Nanobody Variants Against an AbiV Family Protein

The target is an AbiV family abortive infection protein from Gammaproteobacteria.

Target sequence: MSKESMLAGWELIFQAADAGAVLFSHDKFTQDFDKACGHIMVLIEDAFMCYERRSFGTSVFLSVTAIEETAKAEIGIYRRDNKNEKQNRKKDPLYNHLSKHKMAVLPTVFMGKRLLEALGEKRCKELYSEVINGSLRTLREGALYFSNKDGSLITPNELIDREKSKEMLLLAIETIDDRLIGYSDKTYDIEKRLSQLFKHVLKQSLDD

Starting nanobody, numbered sequentially along the chain: EVQLVESGGGLVQAGGSLRLSCVASGITLEGRRNAWYRQPPGNERDWVATIEGTVTVYADSVKGRFTVSRDNAKNTLYLQMNSLEPEDTATYYCWDKLDRIWGQGTLVTVSS

Modelled complex:
């Protein structure tokens, strides 16, 4: 990833940080942040369990949702000094799926060696380009709902295979790790669990 | 070999100031998430401050008194600690997110 791409990601985050009211209470920042991280860990643990049982559509939905909630939690860090007054949710960029996807994965997620080794440099570049063009929004919408295509009923498990589900799970794990670890006391244990999950997902692929 | 080495700890009176340094070797700190943590005697490790790019974030207990910064030319992370209180007594560690490494720590003792 280029320096310009990383700077563009930070500009998007700063725009979001200025756009709304505080998310975590001024006097309970650490408690609220850790609670949000706990929720995100529930999502990623459930995504992993769905992946394990070959429920790939559901696993992808939960993985993308974890990425979105990660962006929200990170913006909560940057809004910690904002005013307490509630703002109109329709004008808050945190309620735009594409904006959340870009904010969550654009800054540094692809700079770490672990994801690059797992997916390869070429695939990481393709995945970055896909995310900025709305791929996670489209994937999320297709992950839970059956549809009719050319006279045939299509279910999510017919469109989303193990490799796509694995890729999204690894991306979600690395997004949480990259964006949220190091902002509170509790994230030390979260980092350990994320590392265990990452290794397990990779090991299953190698065993298959 | 990748290493983080802290220095600048010592004994200081309440109300005083100290500046901690963390020199990195084997990695380049620019653009990374780095943080300071501390472990008070007999207690769990506490997060103190984080820097990534131009963004700095502080634990509530140190906000307004501590400043984290980085000199990219010297590949060094700093923690400026002002208005020190006895509860700031701890071993202070620097940390790098990307390579997942810790320094060895430097002891800060704040006397009342």
């Amino acid at each position: 990833m280029s320096k310009e791409s990383m700077l563009a990601g930070w500009e998007l985050i700063f725009q979001a940080a200025d756009a709304g009211a505080v998310l975590f209470s001024h006097d309970k920042f650490t408690q609220d942040f850790d609670k949000a991280c706990g929720h995100i860990m529930v999502l990623i643990e459930d995504a992993f369990m769905c992946y394990e049982r070959r429920s790939f559509g559901t696993s992808v939905f939960l993985s993308v949702t974890a990425i979105e909630e990660t962006a929200k939690a990170e913006i909560g860090i940057y809004r910690r000094d904002n005013k307490n007054e509630k703002q109109n949710r329709k004008k808050d960029p945190l309620y735009n799926h594409l904006s959340k996807h870009k904010m969550a994965v654009l800054p540094t997620v692809f700079m770490g060696k672990r994801l690059l080794e797992a997916l390869g440099e070429k695939r990481c570049k393709e995945l970055y380009s896909e995310v900025i063009n709305g791929s996670l929004r489209t994937l999320r919408e297709g992950a839970l709902y059956f549809s009719n295509k050319d006279g045939s009923l299509i279910t999510p498990n017919e469109l989303i295979d193990r490799e796509k589900s694995k890729e999204m799970l690894l991306l979600a794990i690395e997004t949480i790790d990259d964006r949220l670890i190091g902002y509170s006391d509790k994230t030390y244990d979260i980092e350990k669990r994320l590392s265990q999950l990452f290794k397990h997902v990779l090991k299953q692929s190698l065993d298959d | 070999e990748v290493q983080l080495v802290e220095s600048g700890g010592g004994l200081v009176q309440a109300g005083g100031s100290l500046r901690l340094s963390c020199v990195a070797s084997g990695i380049t700190l620019e653009g990374r998430r780095n943080a300071w943590y501390r472990q008070p005697p007999g207690n769990e490790r506490d997060w103190v401050a984080t820097i990534e790019g131009t963004v700095t974030v502080y634990a509530d207990s140190v906000k307004g008194r501590f400043t984290v910064s980085r000199d990219n030319a010297k590949n060094t992370l700093y923690l400026q600690m002002n208005s020190l209180e006895p509860e700031d007594t701890a071993t202070y560690y620097c940390w790098d997110k990307l390579d997942r490494i810790w320094g060895q720590g430097t002891l800060v003792t704040v006397s009342s």

All structures and binding outcomes here are computed predictions, and none is an experimental measurement.

How does V55T/R100A, in the binder's CDR2 and CDR3, compare with the starting design?

Prediction: It is strongly disfavored by the calculation, so the start remains the incumbent, or best design so far. Thr55 touches target Tyr78 just as valine does. Ala100, however, gives up arginine's salt bridges to target Asp177 and Glu191. That loss probably outweighs a new bridge from binder Arg33 to target Glu74, although the paired mutations cannot be judged separately.

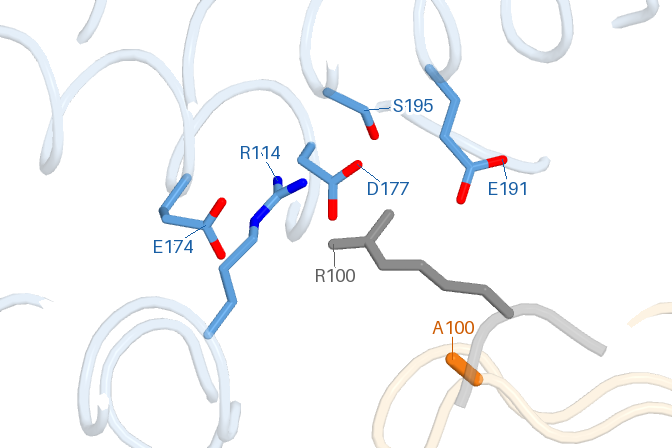
R100A near target Arg114, Asp177 and Glu191, with the old side chain gray, the new one orange and target residues blue. Only one of the repeated predictions is pictured each time, with dashes for its possible hydrogen bonds; the text goes by what most predictions agree on, which may be fewer bonds.

What follows from R33W/Y58I, in CDR1 and CDR2?

Prediction: The pair is expected to hurt badly, and no reliable binding arrangement emerges. In the incumbent, Arg33 hydrogen bonds to the backbone of target Asp178, Arg179 and Ile181, where a helix runs into a loop. Binder Tyr58 has no lasting contact, so suspicion falls on the rigid, uncharged tryptophan, though it is not tested alone.

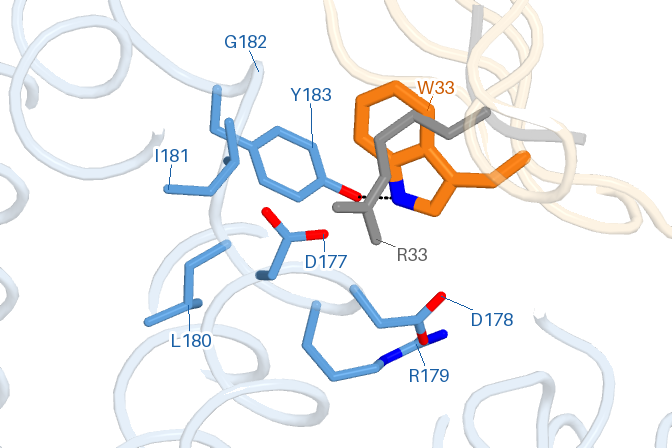
R33W beside target Asp178, Arg179, Ile181 and Tyr183.

How does K97Y, in CDR3, fare?

Prediction: It is predicted to destabilize the complex severely, leaving the binder's placement uncertain. Lys97 lies against target Ile181 and forms a salt bridge with Asp177. Tyrosine can offer a nonpolar surface but no positive charge, and its ring may fit poorly where a flexible chain sits.

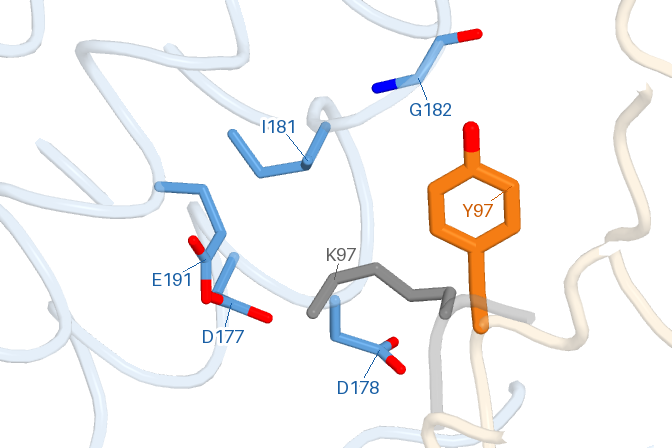
K97Y near target Asp177, Ile181 and Glu191.

What is the effect of T56K/L98R, in CDR2 and CDR3?

Prediction: This variant is predicted to bind more tightly and becomes the incumbent. Thr56 has no persistent contact, whereas Lys56 hydrogen bonds through its backbone to target Arg80. Arg98 rests against target Met111, as leucine does. The new bond is a plausible source of the gain, but it does not use lysine's charge, and neither mutation can take sole credit.

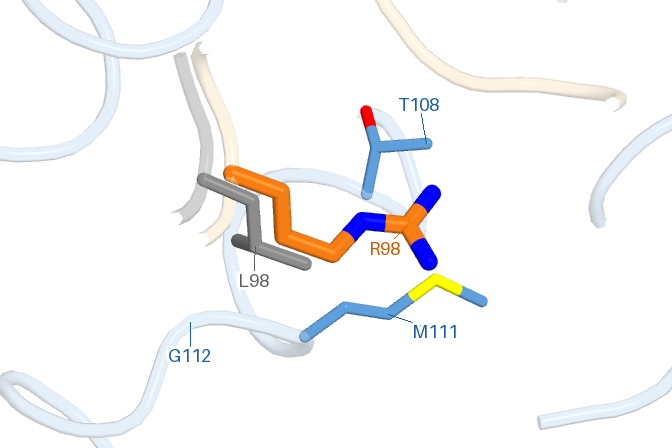
L98R beside target Thr108, Met111 and Gly112.

What does E52K do in CDR2?

Prediction: The calculation disfavors it, and the incumbent stands. Glu52 forms a salt bridge with target Arg179 and a hydrogen bond with Tyr183. Lysine keeps the contact with target Trp10 but loses both bonds and puts a positive charge near Arg179. That repulsion likely costs more than is gained by removing an acid from beside target Glu74.

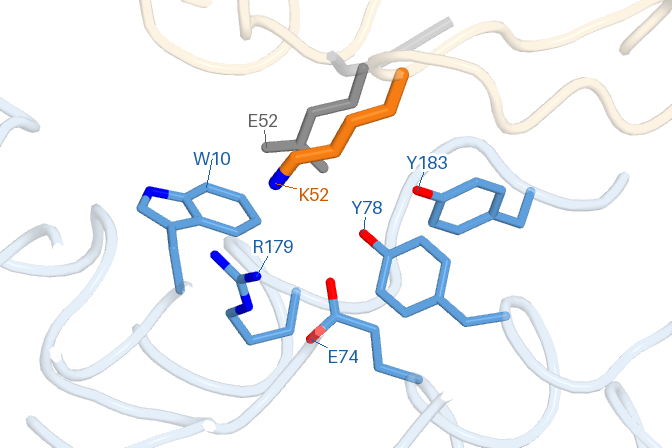
E52K among target Trp10, Glu74, Arg179 and Tyr183.

Where does R33T/V55A, in CDR1 and CDR2, leave the design?

Prediction: The variant is predicted to bind far more weakly, with no dependable docked structure. Threonine is probably too short to reach the target backbone that Arg33 bonds to, while alanine trims the side chain that meets target Tyr78. Either or both could be responsible.

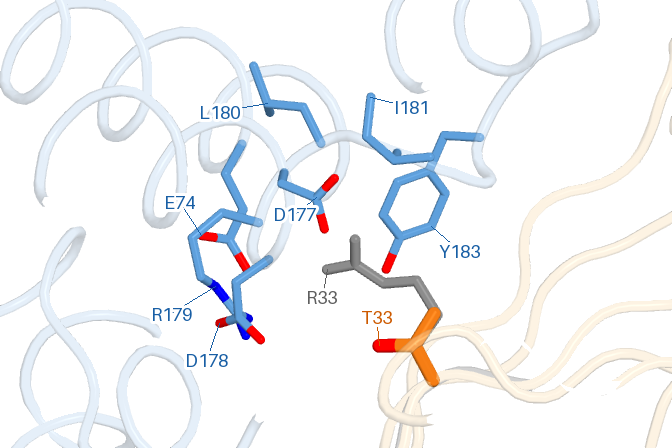
R33T laid onto the incumbent's pose, near target Asp178, Arg179, Ile181 and Tyr183.

How does the complex respond to G53L, in CDR2?

Prediction: The mutation is expected to help, and it joins T56K/L98R in the incumbent. Glycine has no regular contact here, but leucine reaches target Trp10 and Phe14. Covering these aromatic helix residues with a nonpolar side chain likely explains the gain. Elsewhere, binder Val57 picks up target Ile77, while binder Glu52 loses its hydrogen bond to Tyr183.

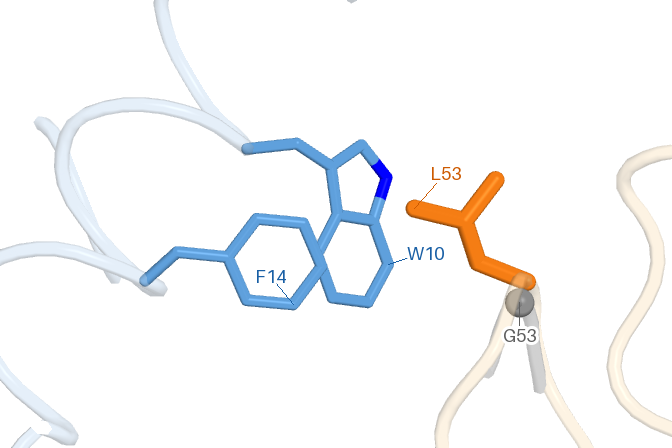
G53L beside target Trp10 and Phe14.

What happens with L53I/R100Y, in CDR2 and CDR3?

Prediction: Weaker binding is predicted, so neither mutation is kept. Isoleucine, which branches closer to the backbone than leucine, retains target Trp10 but misses Phe14. Tyr100 hydrogen bonds to target Asp177 and leans on Glu191, yet cannot reproduce arginine's salt bridges to them. Binder Trp47 also loses its packing against target Gly182. Both mutations surrender something, and their shares are unresolved.

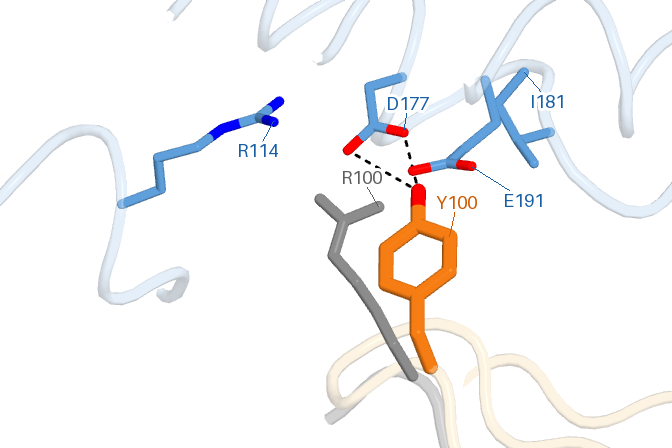
R100Y near target Arg114, Asp177, Ile181 and Glu191.

How does Y58H/R98E, in CDR2 and CDR3, compare?

Prediction: Predicted binding is essentially unchanged, and the incumbent stays. His58 gains a hydrogen bond from its backbone to target Arg80, while Glu98 lets go of target Met111. Nearby contacts shuffle, with binder Lys97 no longer resting on target Asp177 and Ile181. Gains and losses may cancel, or both positions may matter little.

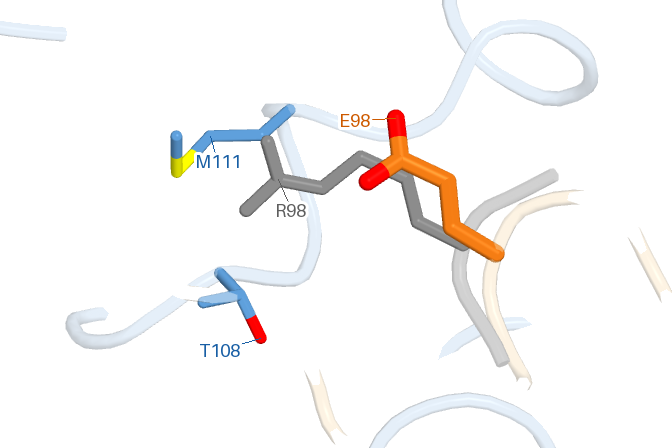
R98E near target Thr108 and Met111.

What does the calculation make of R33Y, in CDR1?

Prediction: It strongly disfavors this variant and finds no trustworthy placement for it. Because the mutation comes alone, it shows that position 33 is itself sensitive. A neutral hydroxyl on a stiff ring apparently cannot replace arginine's hydrogen bonds to the backbone of target Asp178, Arg179 and Ile181.

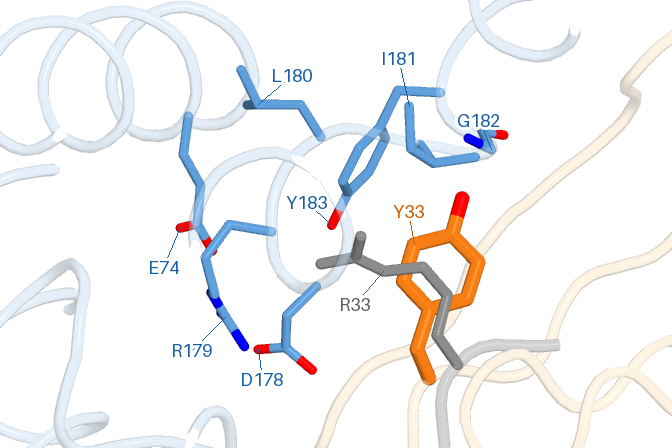
R33Y beside target Asp178, Arg179, Ile181 and Tyr183.

How does R33Q fare at the same position?

Prediction: Glutamine is expected to hurt and is not adopted. It keeps the hydrogen bond to the backbone of target Ile181, but not those to Asp178 and Arg179. Binder Lys97 also trades its salt bridge with target Asp177 for a bond to that residue's backbone. A flexible hydrogen bond donor seems to do part of the job, with glutamine lacking arginine's reach and charge.

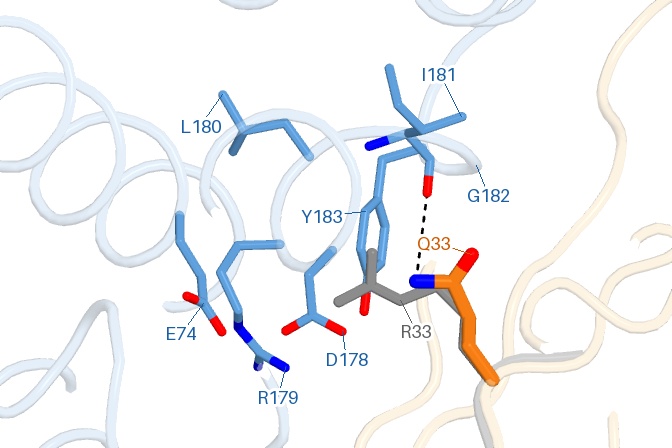
R33Q near target Asp178, Arg179, Ile181 and Tyr183.

What is the result of T50D, in CDR2?

Prediction: A large destabilization is predicted, and the binder shifts on the target. Thr50 hydrogen bonds to the backbone of target Gly182 and sits against Tyr183. Aspartate bonds to Tyr183 instead, and binder Trp47 and Arg33 lose their backbone bonds to target Gly182 and Ile181, respectively. A carboxylate cannot donate a hydrogen bond as a hydroxyl does, which may be what unsettles this network.

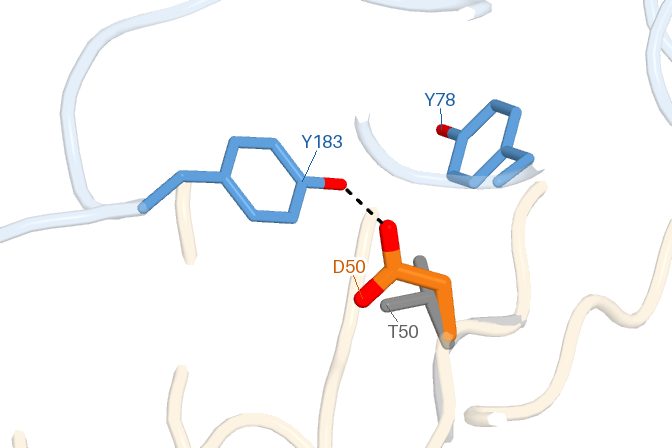
T50D near target Tyr78 and Tyr183, with the incumbent laid onto the variant's pose.

What comes of R33E, in CDR1?

Prediction: Binding is predicted to be much weaker, and the model cannot settle on a complex. Backbone carbonyl oxygens at the end of a helix, as around target Asp178 and Arg179, generally welcome donors and positive charge. Glutamate offers neither, and any attraction to the Arg179 side chain evidently fails to compensate.

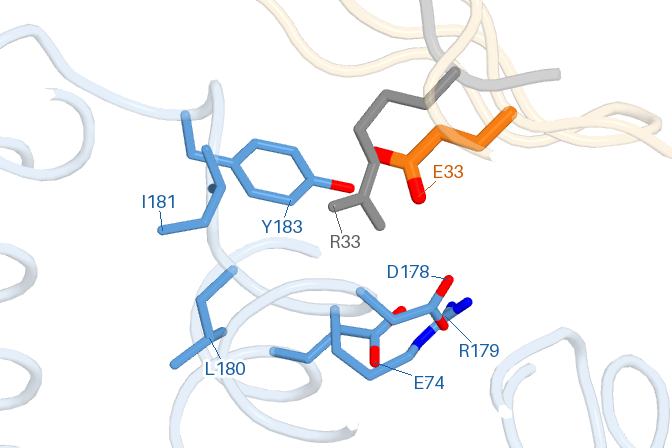
R33E among target Glu74, Asp178, Arg179 and Ile181.

How do R33E/K97Y, in CDR1 and CDR3, behave together?

Prediction: The combination is heavily disfavored by the calculation, again without a credible binding geometry. It removes both Arg33, which bonds to the target backbone, and Lys97, which pairs with target Asp177. Each mutation is very damaging alone, and neither rescues the other.

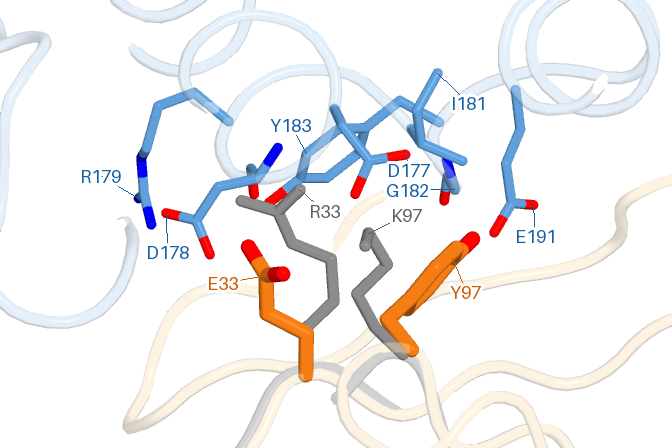
R33E/K97Y laid onto the incumbent's pose, near target Asp177, Asp178, Arg179 and Ile181.

What does E52S do in CDR2?

Prediction: It makes little difference to predicted binding, so Glu52 stays. Serine gives up the salt bridge to target Arg179 and the contact with Trp10, but hydrogen bonds to Tyr183 and removes a negative charge near Glu74. The bridge therefore looks dispensable, which suggests that lysine's trouble here comes from its charge or bulk.

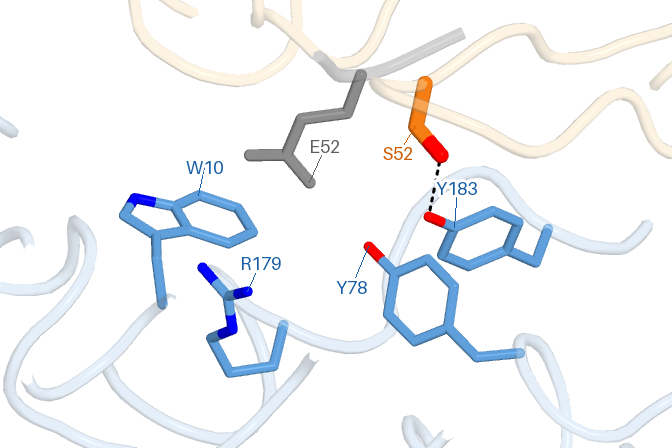
E52S near target Trp10, Arg179 and Tyr183.

How does R33K, in CDR1, compare with the incumbent?

Prediction: Lysine is predicted to stabilize the complex and is carried forward. It preserves the hydrogen bonds to the backbone of target Asp178, Arg179 and Ile181, along with the contact with Tyr183. Unlike arginine, it does not press against the like-charged Arg179 side chain, and binder Glu52 regains its bond to Tyr183. Its compact charged tip probably serves the same backbone with less repulsion.

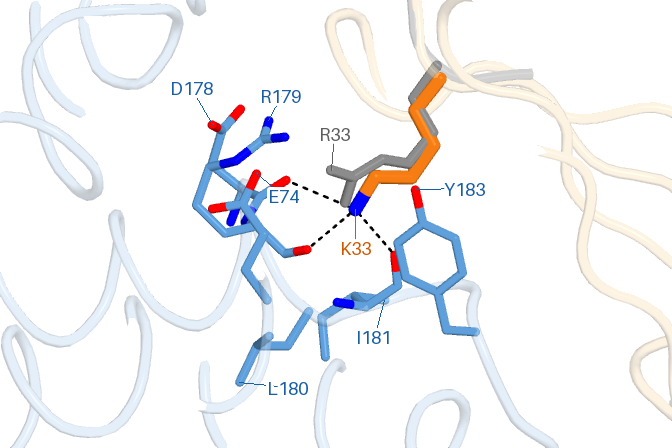
R33K beside target Asp178, Arg179, Ile181 and Tyr183.

What is the effect of T50S, in CDR2?

Prediction: The calculation rates the two about equally, and Thr50 is retained. Serine keeps both the hydrogen bond to the backbone of target Gly182 and the contact with Tyr183. Taken with the aspartate result, this suggests that the hydroxyl matters and threonine's methyl group adds little.

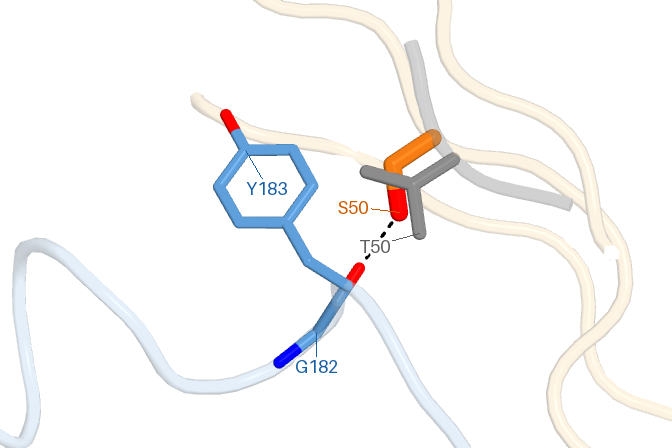
T50S beside target Gly182 and Tyr183.

The best design overall carries R33K/G53L/T56K/L98R and is predicted to bind far more tightly than the start, with a confidently modelled interface.

Final sequence: EVQLVESGGGLVQAGGSLRLSCVASGITLEGRKNAWYRQPPGNERDWVATIELTVKVYADSVKGRFTVSRDNAKNTLYLQMNSLEPEDTATYYCWDKRDRIWGQGTLVTVSS

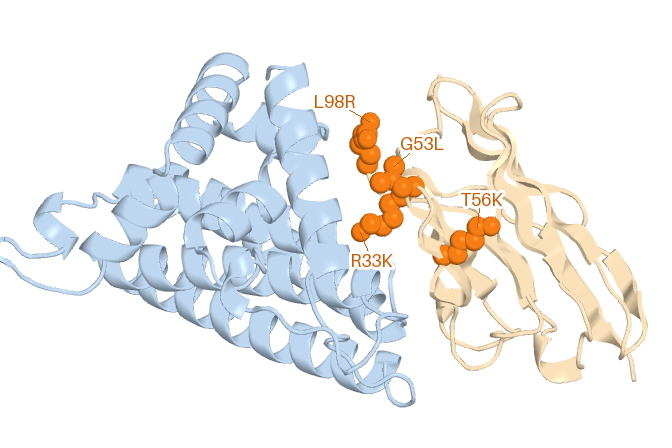
The final complex, with the target pale blue, the binder pale orange and side chains that differ from the start shown as orange spheres.

What does this target want from a binder? The predictions favor satisfying its backbone from Asp178 through Gly182. Binder position 33 calls for a long, flexible, positive donor, with lysine ahead of arginine, and position 50 for a small hydroxyl side chain. Binder Trp47 and Trp95 also lie against the target loop here, and Trp102 meets target Tyr188, though these tryptophans are never varied.

On either side, the predictions favor matching the local chemistry. Binder Lys97 and Arg100 supply positive charge to the acidic patch of target Glu174, Asp177 and Glu191, although the evidence for Arg100 comes from paired mutations. Binder Leu53 gives target Trp10 and Phe14 a nonpolar partner. Lys56 and Arg98 help as a pair, but a need for their charges is not established, and position 52 accepts glutamate or serine.

The calculations argue against aromatic, short, neutral or acidic residues at binder position 33, aspartate at 50, lysine at 52 beside target Arg179, and giving up the positive side chains at 97 and 100.